# Mutating a minibinder against a bacterial DUF1254 domain-containing protein

Target, a bacterial DUF1254 domain-containing protein: MHQHRQSPRTRFTVRVVWSDRQWEWVTLRPENANFEVDGHIDVDARETWFYQAIASSPVMFRRQAGTGSLYWFVARDATGAYLDGGRSYRLRVPLPVPAGLFWSLTVYDAETRSQIDTDQGAAAVRSLFELDGTLDGDQVDIAFGPQPAEGDAAAWVQTIPGRGWFAYFRIYGPTVAAFDDSWILDDVTAIG

Starting binder: ESLYEKLKKTPESDIMLDPMADYLKEKGVISAEEYIQLVGAVQDPKGIDEARKKLVSMMEKELQ

This is the structural model for those sequences.
């Protein structure tokens, strides 16, 4: 057993949202003039006073119910493999999502870091738009892949063969369940 | 160099558009309805350019 153990949650060191999941917190550190991502200072963010003003706001990036928004990042499937645009995947989202206002899942090209650009012309699945009318049960499923989903997924986001991708799961107006581990988001899992 | 131009040069910085909307809503500059429209548009490839312009313009005014 030579693997580094996952650190307990602390105010500045824990990046995974739930143990045994690939989802990570997106954290900016407002206590100094610099941004830190994964323990490295993001030099580009230091050149804009705008980032410094935003990062120093008490409501921004706080893990606090009822205010603002939060992001969970994923670039790997349940097995730990990087998300591959040539493969098909499924995400099961337990309901209700701990979002007082709105939630979404948005897909990005791993190399350009921009919203994925496909013939579908869409990169996101949003609770008040694409998923409206599908959120009455205990879960909703979102499919990903170069071809439309087979089966019962409520939505499909097209991906690009030969391209990696990552996603942000966003919660607007988060409730307490977003922070106390009572609600846990499943990993993205490959299908086929 | 304007804030808008800096954000366009840094693709990763588009994740900051939601924090901008959060700030503007907290300050009462935009309503909850406007907030939902803007954060929804940020996630739409067809709407993100216009949403970015609106958010940055409002932020620049607020941070004067």
């Amino acid at each position: 057993m030579h693997q580094h153990r996952q650190s307990p949650r602390t105010r500045f060191t824990v990046r995974v949202v739930w143990s045994d999941r690939q989802w990570e917190w997106v954290t900016l550190r407002p206590e100094n003039a610099n941004f830190e991502v994964d323990g490295h200072i993001d030099v580009d963010a230091r050149e804009t006073w705008f980032y410094q003003a935003i990062a120093s706001s008490p409501v921004m990036f706080r893990r606090q119910a009822g205010t603002g928004s939060l992001y969970w990042f994923v670039a790997r499937d349940a097995t730990g493999a990087y998300l591959d645009g040539g493969r098909s995947y499924r995400l099961r989202v337990p309901l209700p999502v701990p979002a007082g206002l709105f939630w979404s899942l948005t897909v990005y090209d791993a190399e350009t870091r921009s919203q994925i650009d496909t013939d579908q012309g869409a990169a996101a699945v949003r609770s008040l738009f694409e998923l409206d009318g599908t959120l009455d049960g205990d879960q909703v499923d979102i499919a990903f892949g170069p071809q439309p989903a087979e089966g019962d997924a409520a939505a499909w986001v097209q991906t690009i063969p030969g391209r990696g991708w990552f996603a942000y799961f966003r919660i607007y107006g988060p409730t307490v369940a977003a922070f106390d581990d009572s609600w846990i988001l499943d990993d993205v899992t490959a299908i086929g | 160099e304007s804030l808008y131009e800096k954000l366009k040069k840094t693709p990763e910085s588009d994740i900051m558009l939601d924090p901008m909307a959060d700030y503007l809503k907290e300050k009462g500059v935009i309503s909850a309805e406007e907030y939902i429209q803007l954060v929804g548009a940020v996630q739409d490839p067809k709407g993100i350019d216009e949403a970015r312009k609106k958010l940055v313009s409002m932020m620049e005014k607020e941070l004067q």

Nothing here was tested at the bench, and every structure and change in binding is a computer prediction.

## Asp18Met + Met20Tyr

Asp18Met + Met20Tyr was predicted to bind worse than the starting design, which remained the reference. In the binder's second helix, Asp18 had hydrogen-bonded to the target's Tyr71 and Tyr172 and formed a salt bridge with Arg170, while Met20 lay against target Phe50. The mutant could not be placed reliably. Methionine cannot reproduce aspartate's polar bonds, a plausible cause, although Tyr20 may have contributed.

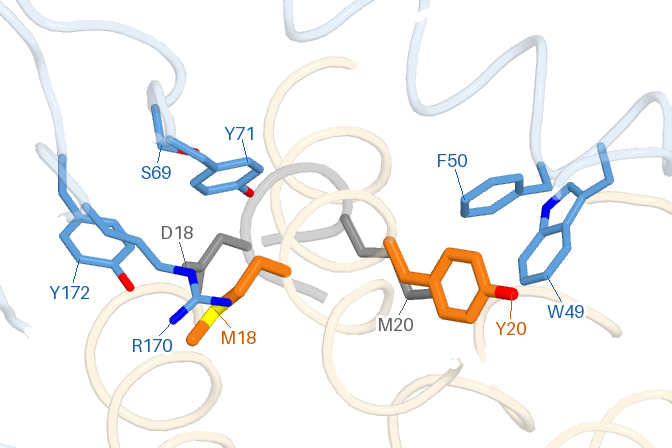
Asp18Met + Met20Tyr near target Phe50, Tyr71, Arg170 and Tyr172, with old side chains gray, new ones orange and target residues blue. In every panel, a dashed line is a polar contact in that particular model; only those that persist from model to model count as bonds in the text.

## Leu3Gln + Asp18Ala

Computed binding went down with Leu3Gln + Asp18Ala, and the pose was uncertain. Glutamine put a polar group where the first helix had met target Phe50, and alanine removed the carboxylate at binder position 18. Either could have been responsible.

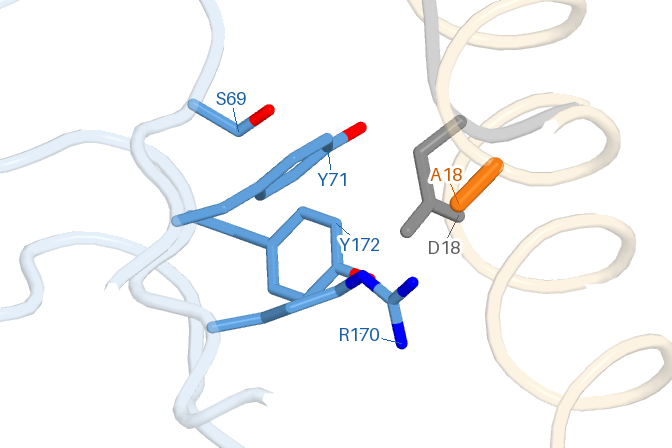
Asp18Ala beside target Ser69, Tyr71, Arg170 and Tyr172.

## Gly40Ala

Gly40Ala brought a predicted gain and became the reference. This third-helix position kept its backbone hydrogen bond to target Arg126, and the added methyl group reached target Phe129. Alanine probably filled a small hydrophobic space, and it also generally suits a helix better than glycine.

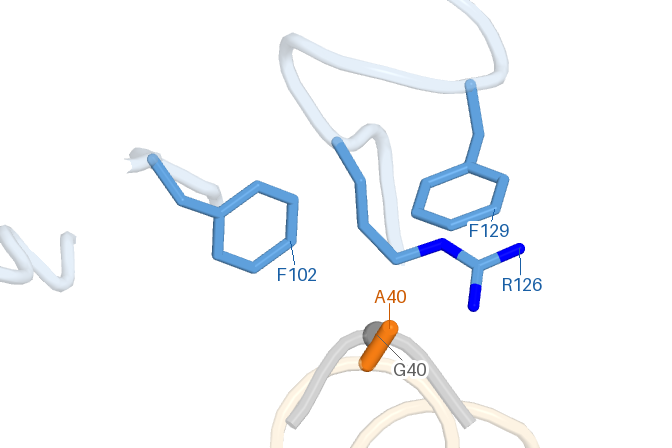
Gly40Ala among target Phe102, Arg126 and Phe129.

## Asp18Asn + Val42Ile + Asp44Gly

Asp18Asn + Val42Ile + Asp44Gly underperformed the reference in silico. The binder's Asn18 hydrogen-bonded to target Ser69, Tyr71 and Tyr172 but, being neutral, lost the salt bridge with Arg170. Ile42 preserved a backbone bond to target Gln115, while Gly44 gave up only glancing loop contacts. The missing charge was the likeliest culprit, though it was not isolated.

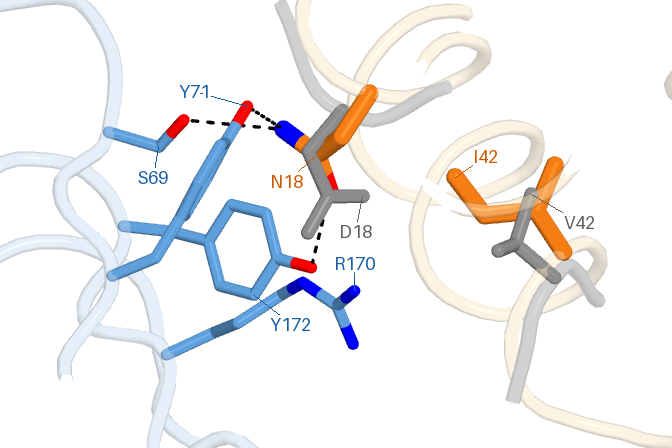
Asp18Asn and Val42Ile, shown with target Ser69, Tyr71, Arg170 and Tyr172.

## Tyr23Phe + Val56Leu

Computed binding went up with Tyr23Phe + Val56Leu, and both were carried forward. Binder Tyr23 had only grazed target Ser57 and Met60, and Phe23 found no lasting partner. In the fourth helix, Leu56 reached target Phe50, which the shorter valine had not. The binder also shifted, bringing its Ile36 against target Phe102 and Leu128. Better hydrophobic packing may explain the result, but the credit belongs to the pair.

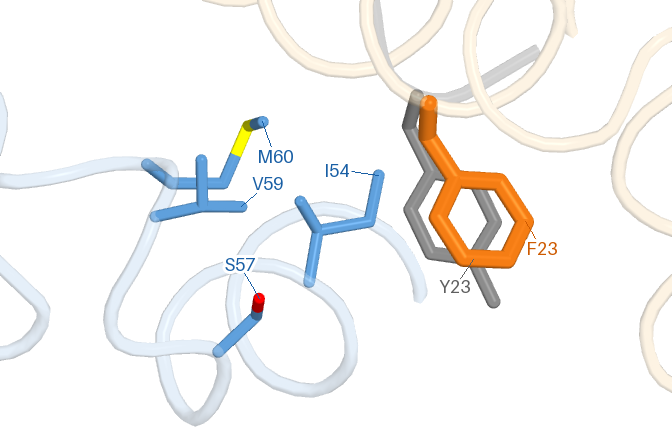
Tyr23Phe near target Ile54, Ser57, Val59 and Met60.

## Lys25Tyr

Lys25Tyr caused a large predicted loss. The second-helix lysine had brushed target Leu101, and tyrosine made no stable contact. The pose moved, and binder Gln43 lost its hydrogen bond to target Thr106 and its packing against Arg170. The cost seemed to arise from that movement, whose cause the contacts did not reveal.

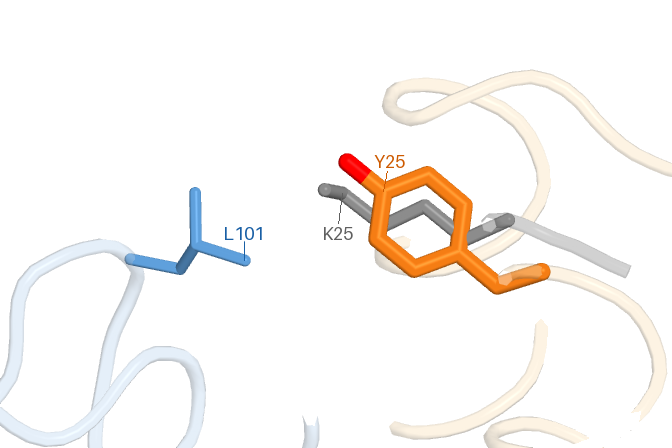
Lys25Tyr next to target Leu101.

## Asp22Glu

Asp22Glu was predicted to bind far worse. Like aspartate, this second-helix glutamate touched target Gly68 and hydrogen-bonded to Ser69, even adding a bond to the serine's backbone. However, the binder settled differently: its Ile15 traded target Tyr71 for Tyr108 and Phe166, and its Tyr35 left target Leu101. In this reference, the longer side chain may have been accommodated at the expense of packing elsewhere.

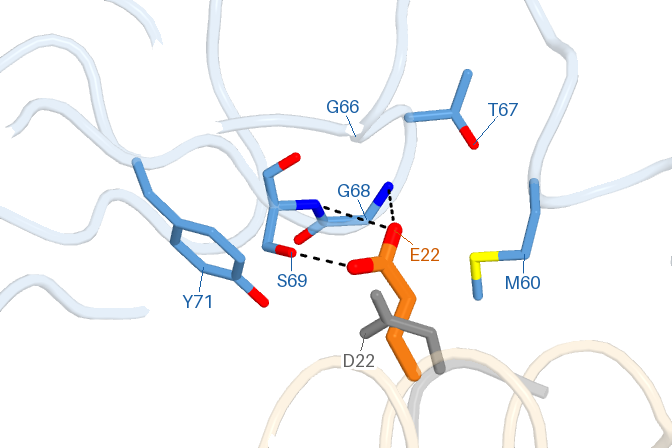
Asp22Glu beside target Met60, Gly66, Thr67, Gly68, Ser69 and Tyr71.

## Tyr4Phe + Lys25Tyr

Computed binding fell sharply with Tyr4Phe + Lys25Tyr. Binder position 4, in the first helix, held no target contact with either ring, and Tyr25 again went unpartnered. As the pose shifted, binder Ile15 lost target Tyr71 and binder Ile36 lost target Leu128. Removing the hydroxyl at position 4 did not rescue Lys25Tyr.

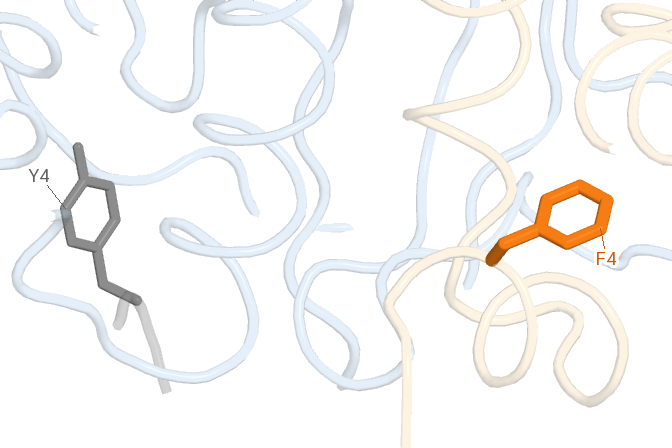
Tyr4Phe, with the old binder laid onto the new pose and no target residue close enough to draw.

## Met16Pro + Asp18Glu

Met16Pro + Asp18Glu underperformed badly in silico and yielded no trustworthy pose. Binder Met16 had rested against target Phe35, and proline risked distorting the second helix. Glu18 kept the negative charge but lengthened a side chain already placed to meet target Arg170 and Tyr172. The two effects could not be separated.

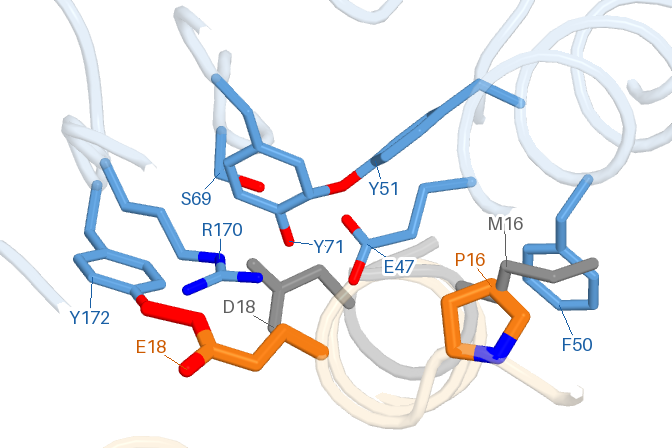
Met16Pro + Asp18Glu with target Glu47, Phe50, Tyr51, Ser69, Tyr71, Arg170 and Tyr172.

## Lys9Gly + Pro19Phe

Lys9Gly + Pro19Phe outperformed the reference in silico and replaced it. Lys9, in the binder's first loop, had no regular partner, whereas Gly9 made a backbone-to-backbone hydrogen bond with target Gln115. In the second helix, Pro19 had touched only target Leu28, and Phe19 extended across Leu28, Ile54 and Met60. Glycine's flexibility may have let the loop approach while the ring covered a hydrophobic patch, though neither mutation was tried alone.

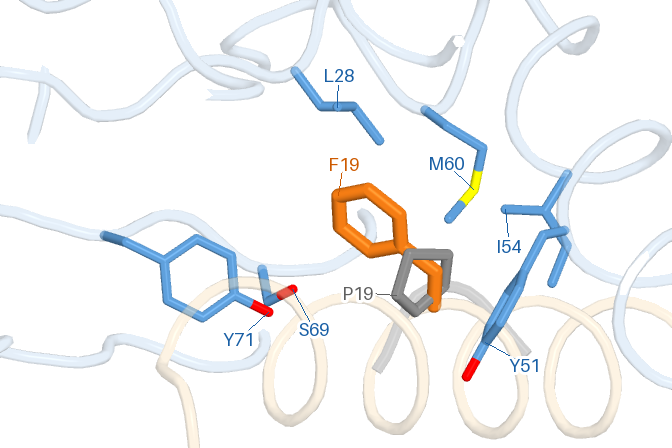
Pro19Phe among target Leu28, Tyr51, Ile54, Met60, Ser69 and Tyr71.

## Asp14Gln + Asp22Glu + Lys25Tyr

Asp14Gln + Asp22Glu + Lys25Tyr was predicted to bind better, and all three second-helix mutations entered the reference. Binder Asp14 had hydrogen-bonded to target Tyr108 and Gln115 and formed a salt bridge with Arg170, whereas Gln14 hydrogen-bonded to Tyr108 and Arg170. Glu22 held on to target Gly68 and Ser69 and also reached Met60, and Tyr25 now lay against target Leu101.

Asp22Glu and Lys25Tyr had each produced a large predicted loss alone, so context evidently mattered. Gln14, the earlier Gly9 and Phe19, or the pairing itself may have allowed them to fit.

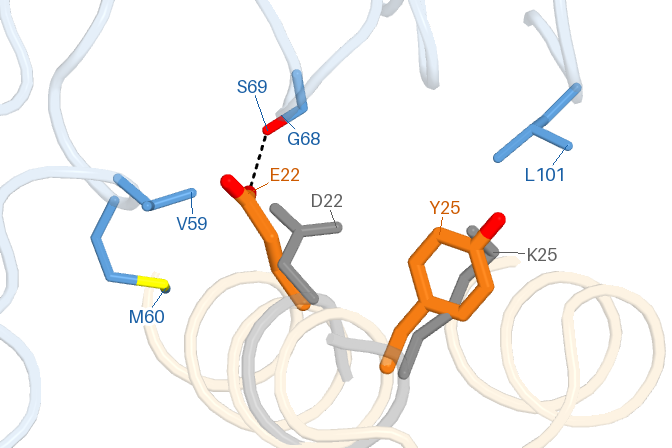
Asp22Glu and Lys25Tyr with target Val59, Met60, Gly68, Ser69 and Leu101.

## Arg52Lys + Leu63Gln

Computed binding barely moved with Arg52Lys + Leu63Gln, so the reference stayed. In the binder's fourth helix, Lys52 dropped arginine's salt bridge to target Glu47, and Gln63 dropped leucine's packing against target Trp49 and Phe50. The pose shifted as well. Those contacts appeared to be dispensable.

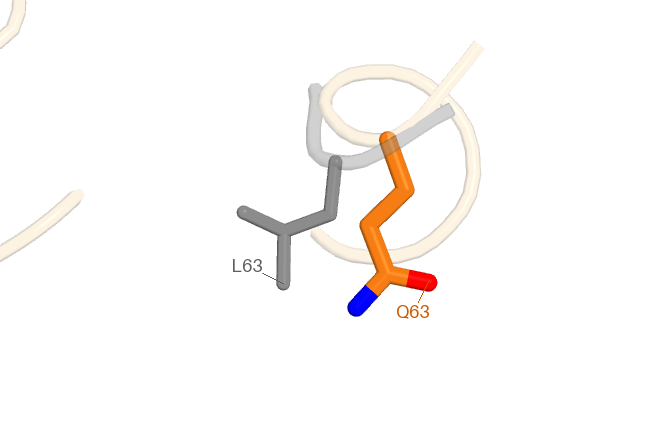
Leu63Gln, with the old binder overlaid on the new pose and no target residue within drawing range.

## Pro11Asn + Ile36Val + Glu60Asp

The outcome of Pro11Asn + Ile36Val + Glu60Asp was a predicted loss. Early in the binder's second helix, Asn11 retained proline's contacts with target Tyr108, Phe166 and Tyr168 and added hydrogen bonds to Arg113, Tyr168 and Arg170. The smaller Val36 no longer reached target Leu128, while Asp60 kept a salt bridge to target Arg46. Elsewhere, binder Gln14 lost its hydrogen bond to target Arg170, and binder Gln43 its bond to target Thr106. The new bonds may have competed with existing ones, or thinner packing may have outweighed them.

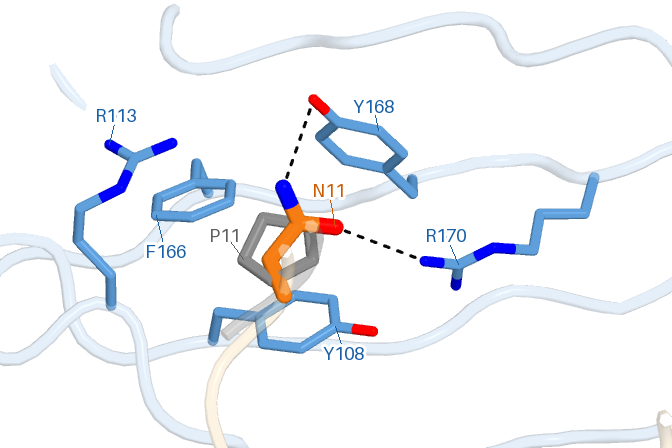
Pro11Asn near target Tyr108, Arg113, Phe166, Tyr168 and Arg170.

## Leu63Pro + Gln64Ser

Leu63Pro + Gln64Ser performed about as well as the reference in silico and was not kept. Pro63 let go of target Trp49 and Phe50, and the binder's last residue remained free of stable contacts. This again suggested that the tip of the fourth helix contributed little.

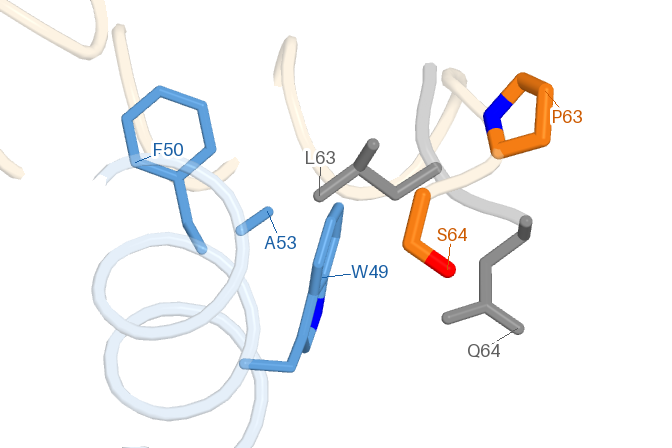
Leu63Pro + Gln64Ser with target Trp49, Phe50 and Ala53.

## Leu63Phe

Leu63Phe left predicted binding essentially unchanged, and the reference kept its leucine. The ring maintained contact with target Trp49 and Phe50 and additionally reached Ala53. Extra packing at this end of the binder seemed to matter as little as removing it had.

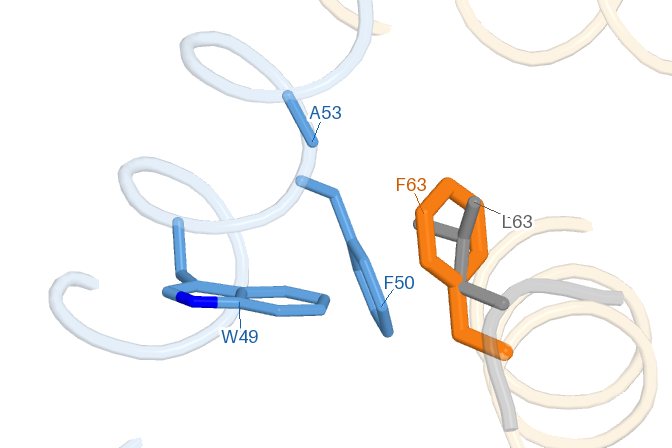
Leu63Phe against target Trp49, Phe50 and Ala53.

## What the predictions favor

The best design combined Lys9Gly + Asp14Gln + Pro19Phe + Asp22Glu + Tyr23Phe + Lys25Tyr + Gly40Ala + Val56Leu. It was predicted to bind far better than the starting design, with a confidently modelled interface.

Final binder: ESLYEKLKGTPESQIMLDFMAEFLYEKGVISAEEYIQLVAAVQDPKGIDEARKKLLSMMEKELQ

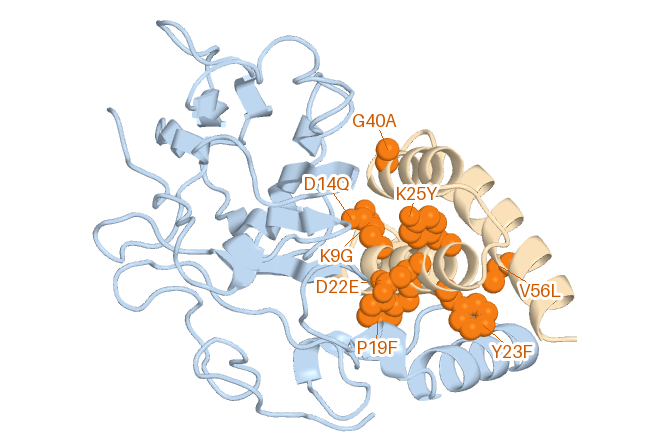
The whole final complex, with the target pale blue, the binder pale orange and side chains that differ from the start as orange spheres.

The predictions favor a polar core on the binder's second and third helices. Asp18 meets target Tyr71, Arg170 and Tyr172, Gln14 meets target Tyr108 and Arg170, and Gln43 meets target Ser104, Thr106 and Tyr172. A short acidic side chain looks safest at position 18, since every replacement was predicted to bind worse, though always alongside other mutations.

Around that core, the models favor hydrophobic side chains sized to their sites: Ala40 at target Phe129, Phe19 across target Leu28, Ile54 and Met60, Ile36 reaching target Leu128, and Leu56 on target Phe50. In the binder's first loop, Gly9 supplies a backbone bond to target Gln115. Only Ala40 was shown to give a predicted gain by itself.

Glu22 and Tyr25 are favored only together, in the design that also carries Gly9, Gln14 and Phe19, while position 63 tolerates very different side chains. The predictions argue against disturbing Asp18, placing proline at position 16, and adding hydrogen bonds or bulk at the cost of the core's existing contacts.